Interviewer: The surface this binder covers lies on an HTH cro/C1-type domain-containing protein from Actinomycetota.

The target sequence is: MPKAIIRKPSESTMKRDVKNMRAVLAERLYDLRSANEFSQAFLAELAGVDRKTINRIENGHFSPALDTIVRLSVALGIAPSDLLKK

The starting minibinder is: MSLYEKLKEGWDNQPSPLGRADRVFEILKEEGEEAAIEAIRLVYERYGPADEAALEIFAARVVRRVEEAGLDPEVLREAAREALRELEEAQ

This is the structural model for those sequences.
């Protein structure tokens, strides 16, 4: 039986997938924040994070730590997974 | 309100590429396709070519809003591509 070919993800594939996840997070965060009529500053205060963090996420510039994802989800009243799905 | 003022309102109050895309969609509905194309060009000039991530989020959002409205997004998708090409050539 021939051995299966094991391939590692390329650096370009990893960069693409990270970029795509940042875009999903940006759109979800914006939509959920806007649905609650929260400013970036108010959501940051509620979640206990820096306002610049919210802005960086919504501009696609930032991969937040898991703790930040949890803080935002609690502030928005949703499961953390809802921030990471379309 | 002028096209520029509609876009500026989005920048000053909600500085997010998603909010800017939603503003372009409002312009499409209120003023038509040619106005929306010009609005896209202005957004690209404001961001500049270095902010590729925000521009990609912006363009994808515009397309999504047009598709959700049951409209064909291809004219605005091409406008975003052309706006990016124009920025890159101007460097």
């Amino acid at each position: 039986m021939p051995k299966a070919i094991i391939r590692k993800p390329s650096e370009s594939t990893m960069k693409r997938d990270v970029k795509n996840m940042r875009a999903v997070l940006a759109e979800r965060l914006y939509d959920l924040r806007s649905a609650n009529e929260f400013s970036q500053a108010f959501l940051a205060e509620l979640a206990g994070v820096d306002r610049k963090t919210i802005n960086r996420i919504e501009n696609g510039h930032f991969s937040p730590a898991l703790d930040t994802i949890v803080r935002l989800s609690v502030a928005l009243g949703i499961a953390p997974s809802d921030l990471l799905k379309k | 309100m002028s096209l520029y003022e509609k876009l500026k309102e989005g920048w000053d109050n909600q500085p997010s590429p998603l909010g800017r895309a939603d503003r372009v969609f409002e312009i499409l509905k209120e003023e038509g396709e040619e106005a929306a194309i010009e609005a896209i060009r202005l957004v690209y000039e404001r961001y500049g070519p270095a902010d590729e991530a925000a521009l990609e989020i912006f363009a994808a959002r515009v397309v999504r809003r047009v598709e959700e409205a049951g409209l064909d997004p291809e004219v605005l998708r091409e406008a975003a591509r052309e706006a990016l090409r124009e920025l890159e050539e101007a460097q």

What does that surface offer?

Designer: One target helix presents K19, A23, A26, E27, Y30 and D31, mixing charges with nonpolar patches. E58, N59 and H61 form a polar stretch nearby. All structures and outcomes here are computed, not measured. Each round makes replacements in the template, the best binder so far.

Interviewer: First comes D51E+R61V. Binder D51 hydrogen-bonds to target H61, while R61 pairs with target E27 and D31 and rests on Y30. Is this affinity-enhancing, affinity-reducing or neutral?

Designer: Strongly affinity-reducing, by prediction, with no reliable bound arrangement. Valine cannot form salt bridges, and the longer glutamate may overshoot H61. Either could be responsible.

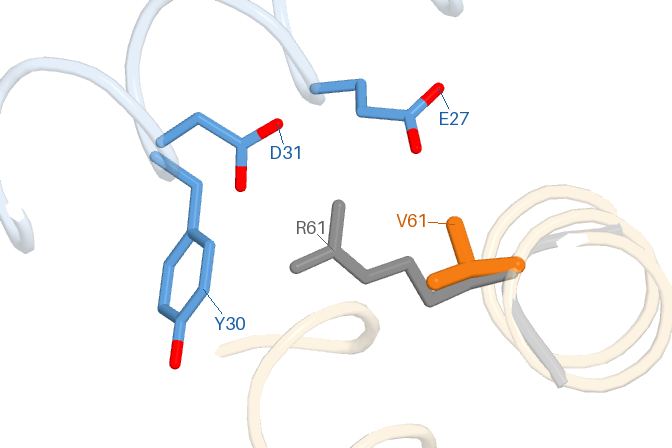
R61V overlaid on the template pose near E27, Y30 and D31, with the old side chain gray, the new orange and target residues blue. Only one of the repeated predictions is pictured each time, with dashes for its possible hydrogen bonds; some don't hold up in repeat predictions, and the text doesn't count them.

Interviewer: E52D shortens a residue with no lasting target contact. A weaker or stronger partner?

Designer: Apparently neither, in the model. The aspartate makes no lasting contact either, and the template stays.

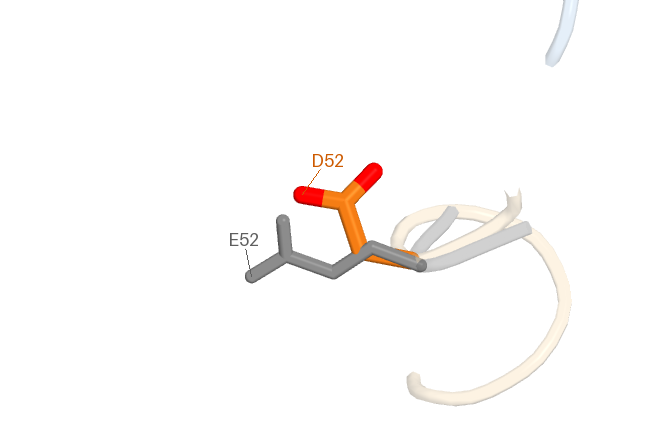
E52D, with no target residue close enough to draw.

Interviewer: In L18A+E52D+A53D, L18 lies against target A26, E27 and Y30, E52 is free, and A53 grazes target N59, G60 and H61. Does the binder become less sticky?

Designer: No, it is predicted to be stickier, and becomes the template. A18 retains only Y30, D52 stays free, and D53 also grazes target K19. Binder S16 gains hydrogen bonds to target Q40 and E58, though R61 leaves Y30. A smaller residue at 18 may let the binder settle differently, but no replacement can claim the credit.

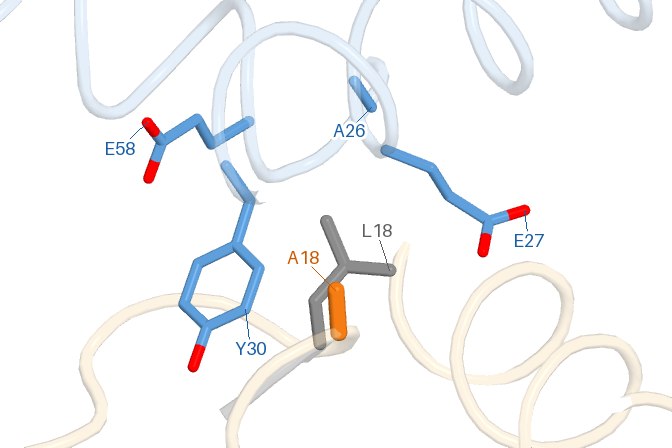
L18A beside target A26, E27, Y30 and E58.

Interviewer: Next is A18P+G19A+R20Y+E56S. Binder A18 rests on target Y30, G19 grazes it, R20 grazes N59, and E56 pairs with target K19. A step backward?

Designer: No, a predicted step forward, and all four are kept. P18 meets target E27 and Y30, and A19 also presses on Y30. Y20 has no lasting contact and S56 gives up the salt bridge, while binder D12 gains one with target R33. Small nonpolar groups plausibly suit the tyrosine ring.

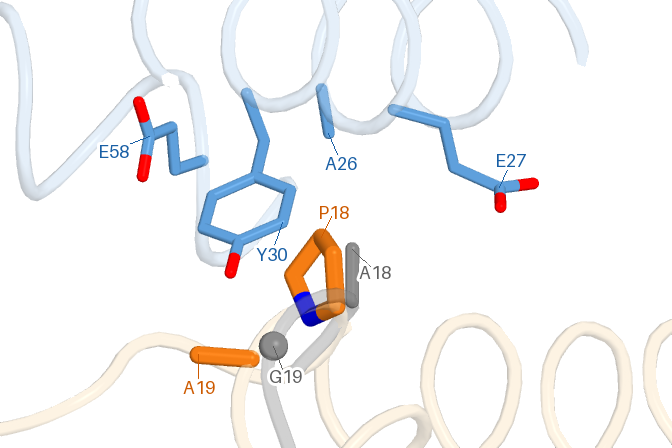
A18P and G19A near target A26, E27, Y30 and E58.

Interviewer: How would you classify D22Y+D51H? Binder D22 brushes target Y30, and D51 bonds to H61.

Designer: As sharply affinity-reducing in the prediction, which finds no dependable pose. Both positions trade a small acid for a ring, so crowding or lost hydrogen bonding could be at work.

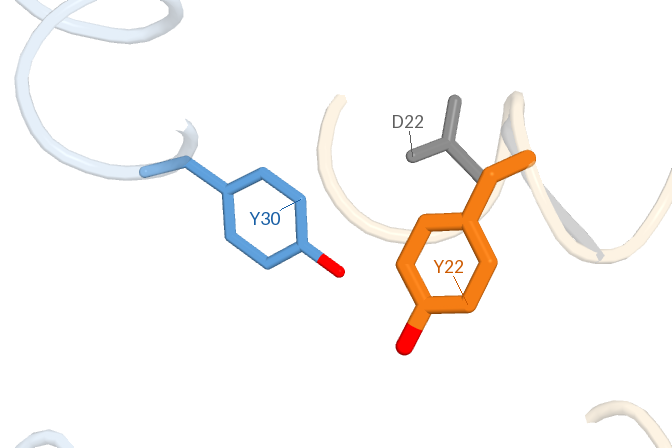
D22Y overlaid on the template pose beside target Y30.

Interviewer: With S16D+R61H, the serine bonds to target E58 and the arginine pairs with E27 and D31. Weaker or stronger?

Designer: Much weaker, it appears, with no convincing modelled complex. Aspartate probably repels E58, while histidine is shorter than arginine and mostly uncharged.

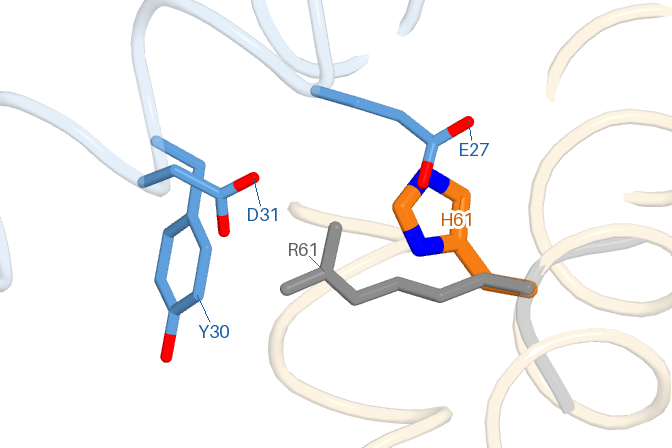
R61H overlaid on the template pose near target E27, Y30 and D31.

Interviewer: A19G+D51R alters the alanine on target Y30 and the aspartate on H61. Less sticky?

Designer: Yes, far less by prediction, and the pose becomes uncertain. Earlier templates tolerated glycine at 19, so I suspect the long, positive arginine more.

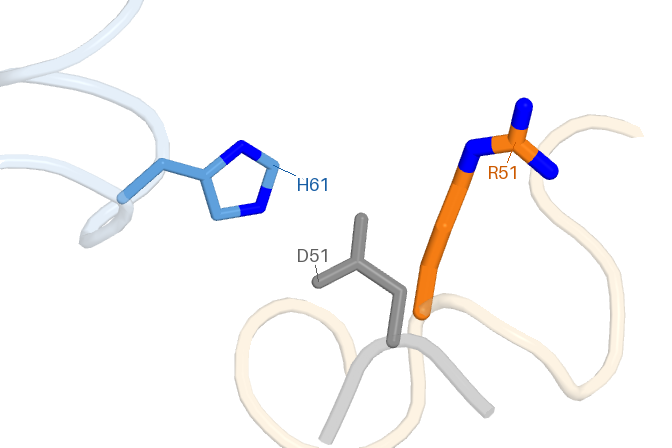
D51R overlaid on the template pose beside target H61.

Interviewer: In P17A+F25L, the proline sits on target N59, and the phenylalanine has no lasting target contact. Does that set the binder back?

Designer: No, predicted binding improves, giving a new template. A17 makes a backbone hydrogen bond to N59, perhaps because alanine has the amide hydrogen that proline lacks. Binder Q14 gains backbone bonds to target Q40 and N55, and binder Y47 meets N59. L25 stays off the target, so any contribution from it is unexplained.

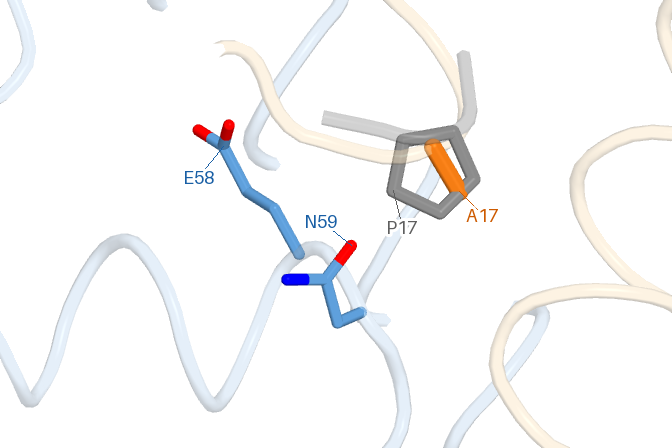
P17A beside target E58 and N59.

Interviewer: Now D22Y+D52K+A54T+R64E. D22 brushes target Y30, D52 now pairs with K19, A54 nestles against N59 with a bond between their backbones, and R64 pairs with E27. Enhancing, reducing or neutral?

Designer: Heavily affinity-reducing, as computed, with no trustworthy pose. Both charge reversals put like charges face to face, and the bulkier residues at 22 and 54 may add strain.

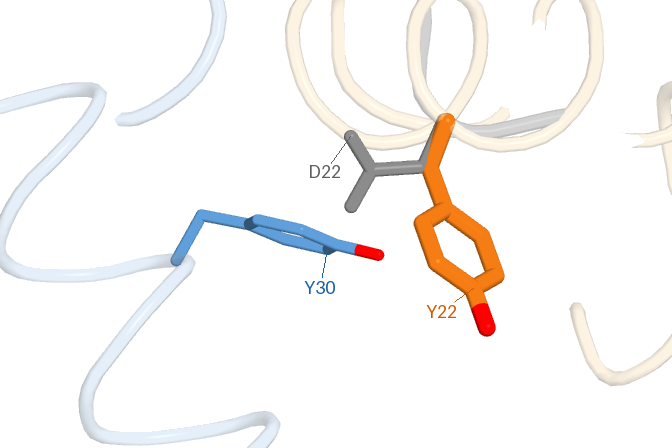
D22Y overlaid on the template pose next to target Y30.

Interviewer: D52K+R61K+R64Q changes the partners of target K19, of E27, Y30 and D31, and of E27, respectively. A stronger partner or a weaker one?

Designer: A far weaker one, the model suggests. Binder K52 loses target K19, and Q64 only skims the acids. K61 keeps the D31 salt bridge but loses the one to E27, along with the Y30 contact. Binder R65 picks up D31, apparently without compensating. Lysine may be unable to span both acids as arginine's broad tip does.

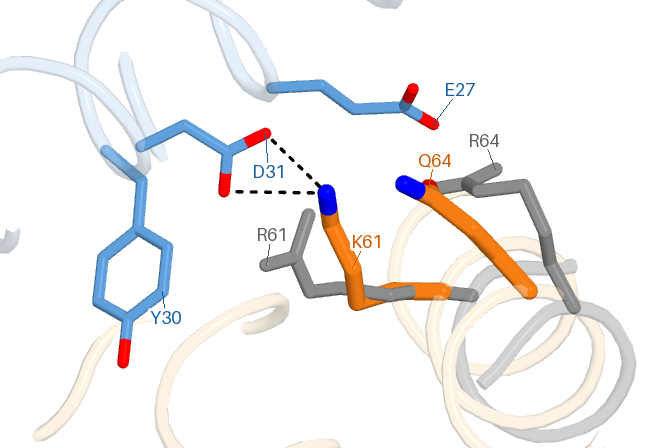
R61K and R64Q near target E27, Y30 and D31.

Interviewer: A54E stands alone, replacing the alanine tucked against target N59. Is stickiness lost?

Designer: Yes, a great deal is predicted to go. E54 still touches N59 and gains a hydrogen bond to H61, but the backbone bond to N59 disappears. Binder Y47 also loses N59, and Q14 its bond to target Q40. The larger, charged side chain probably prevents a close approach.

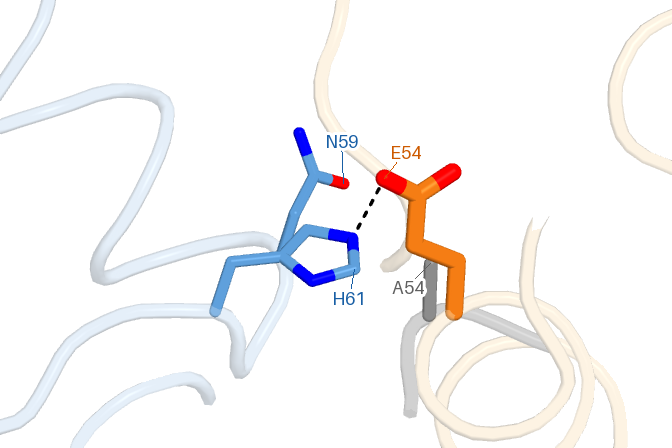
A54E beside target N59 and H61.

Interviewer: D22T+D51N+R61M involves the light touch on target Y30, the bond to H61, and the bridges to E27 and D31. A step backward?

Designer: Yes, predicted binding worsens greatly, and no pose is credible. Asparagine and methionine roughly preserve shape while removing charge, which hints that shape alone is insufficient.

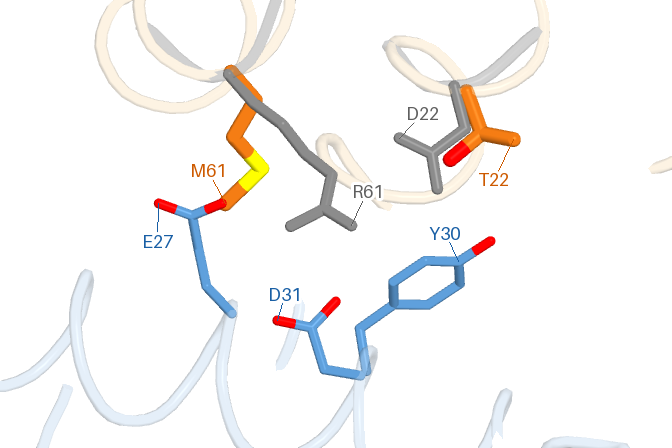
R61M and D22T overlaid on the template pose near target E27, Y30 and D31.

Interviewer: In Y47L+D51E, the old residues both pack and hydrogen-bond, Y47 with target N59 and D51 with H61. Which class?

Designer: Affinity-reducing, according to the prediction. Neither new residue holds a contact. Leucine has no hydroxyl to offer, and glutamate keeps the charge but probably has the wrong reach.

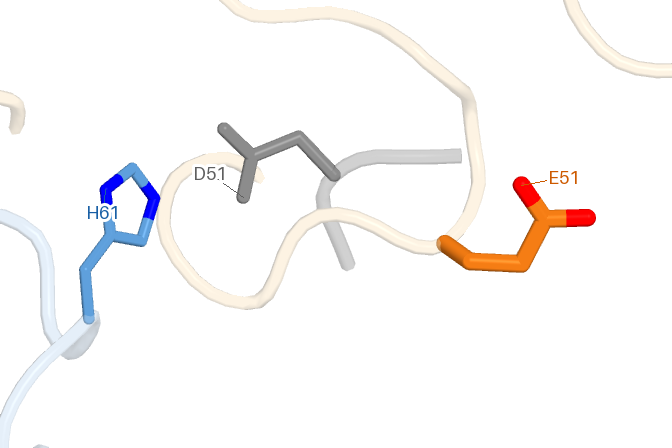
D51E beside target H61.

Interviewer: R64A replaces an arginine paired with target E27. Weaker or stronger?

Designer: Apparently neither, as modelled, so the template stays. Alanine makes no lasting contact, yet the salt bridge seems dispensable, perhaps because binder R61 already engages E27. That points toward the other replacements in the earlier rounds that changed R64.

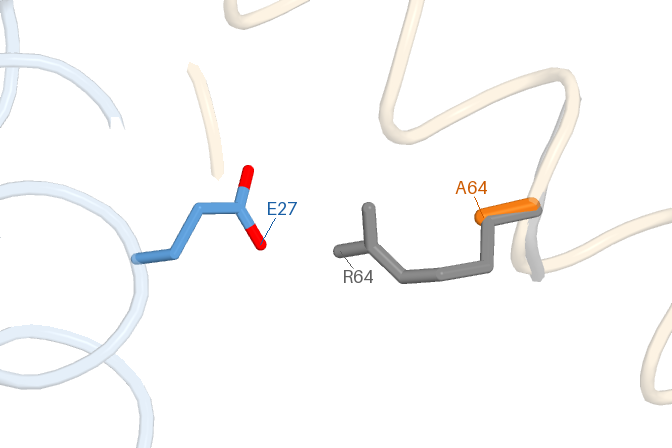
R64A near target E27.

Interviewer: W11K changes a loop tryptophan lying on target E37 and S39. Does the binder get less sticky?

Designer: No, stickier by prediction, and the lysine is carried forward. It keeps the S39 contact and hydrogen-bonds to the backbone of E37, while binder D12 gains a bond to target Q40. A flexible, positive side chain likely suits this polar, acidic loop better than a large ring.

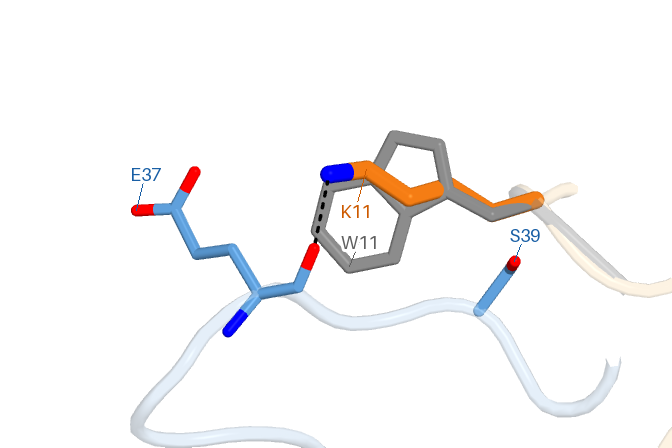
W11K beside target E37 and S39.

Interviewer: In Q14H+D22E+Y47V, Q14 has backbone bonds to target Q40 and N55, D22 brushes Y30, and Y47 holds N59. Backward or forward?

Designer: Far backward in the prediction, with no settled pose. Valine cannot reproduce tyrosine's reach or hydrogen bond, though the other replacements may share the blame.

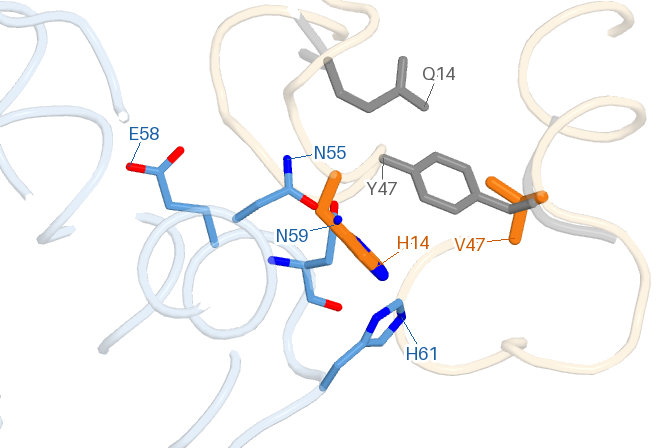
Q14H and Y47V overlaid on the template pose near target N55, E58, N59 and H61.

Interviewer: And how do you classify K11F+S16Y? K11 engages target E37 and S39, and S16 bonds to E58.

Designer: Strongly affinity-reducing, as predicted, again without a reliable complex. Phenylalanine cannot offer lysine's side-chain hydrogen bond, and tyrosine may not fit where serine sits.

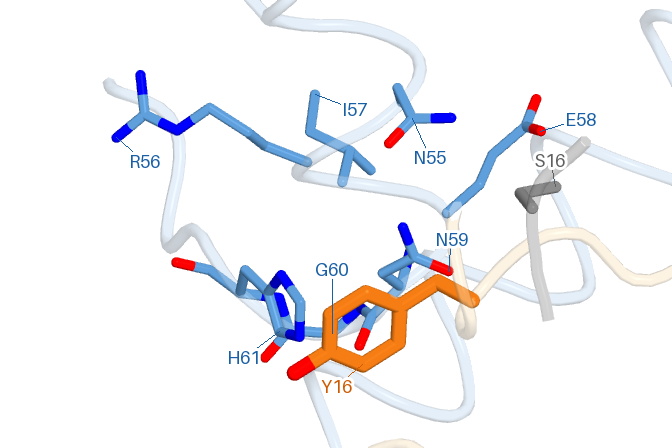
S16Y overlaid on the template pose near target N55 through H61.

Interviewer: Which design comes out best overall?

Designer: The template produced by W11K, which is predicted to bind far better than the start. It carries W11K+P17A+L18P+G19A+R20Y+F25L+E52D+A53D+E56S.

Its sequence is: MSLYEKLKEGKDNQPSAPAYADRVLEILKEEGEEAAIEAIRLVYERYGPADDDALSIFAARVVRRVEEAGLDPEVLREAAREALRELEEAQ

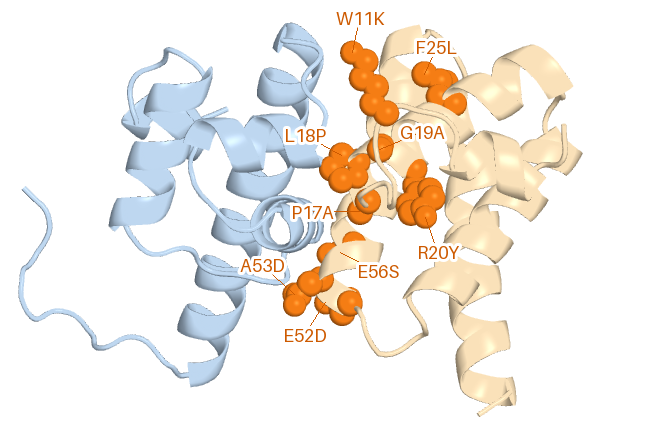
The final complex, with the target pale blue, the binder pale orange and side chains that differ from the start as orange spheres.

Interviewer: So what does this target want from a binder?

Designer: The predictions favor arginine at binder 61, spanning target E27 and D31, and aspartate at 51 against target H61. Every variant changing either fares worse, although neither is ever changed alone. They favor small nonpolar residues at 18 and 19 against target Y30. Around target N59, they favor alanines at 17 and 54 for close backbone bonding, with tyrosine at 47.

Polar contacts complete the interface: lysine at 11 by target E37, aspartate at 12 by R33, backbone bonds from 14 to Q40 and N55, serine at 16 by E58, and aspartate at 52 by K19. The arginine at 64 looks optional.

The clearest thing to avoid is glutamate at 54. Less directly, the predictions discourage bulk or negative charge at 16, positive charge at 52, and replacing the aspartate at 22.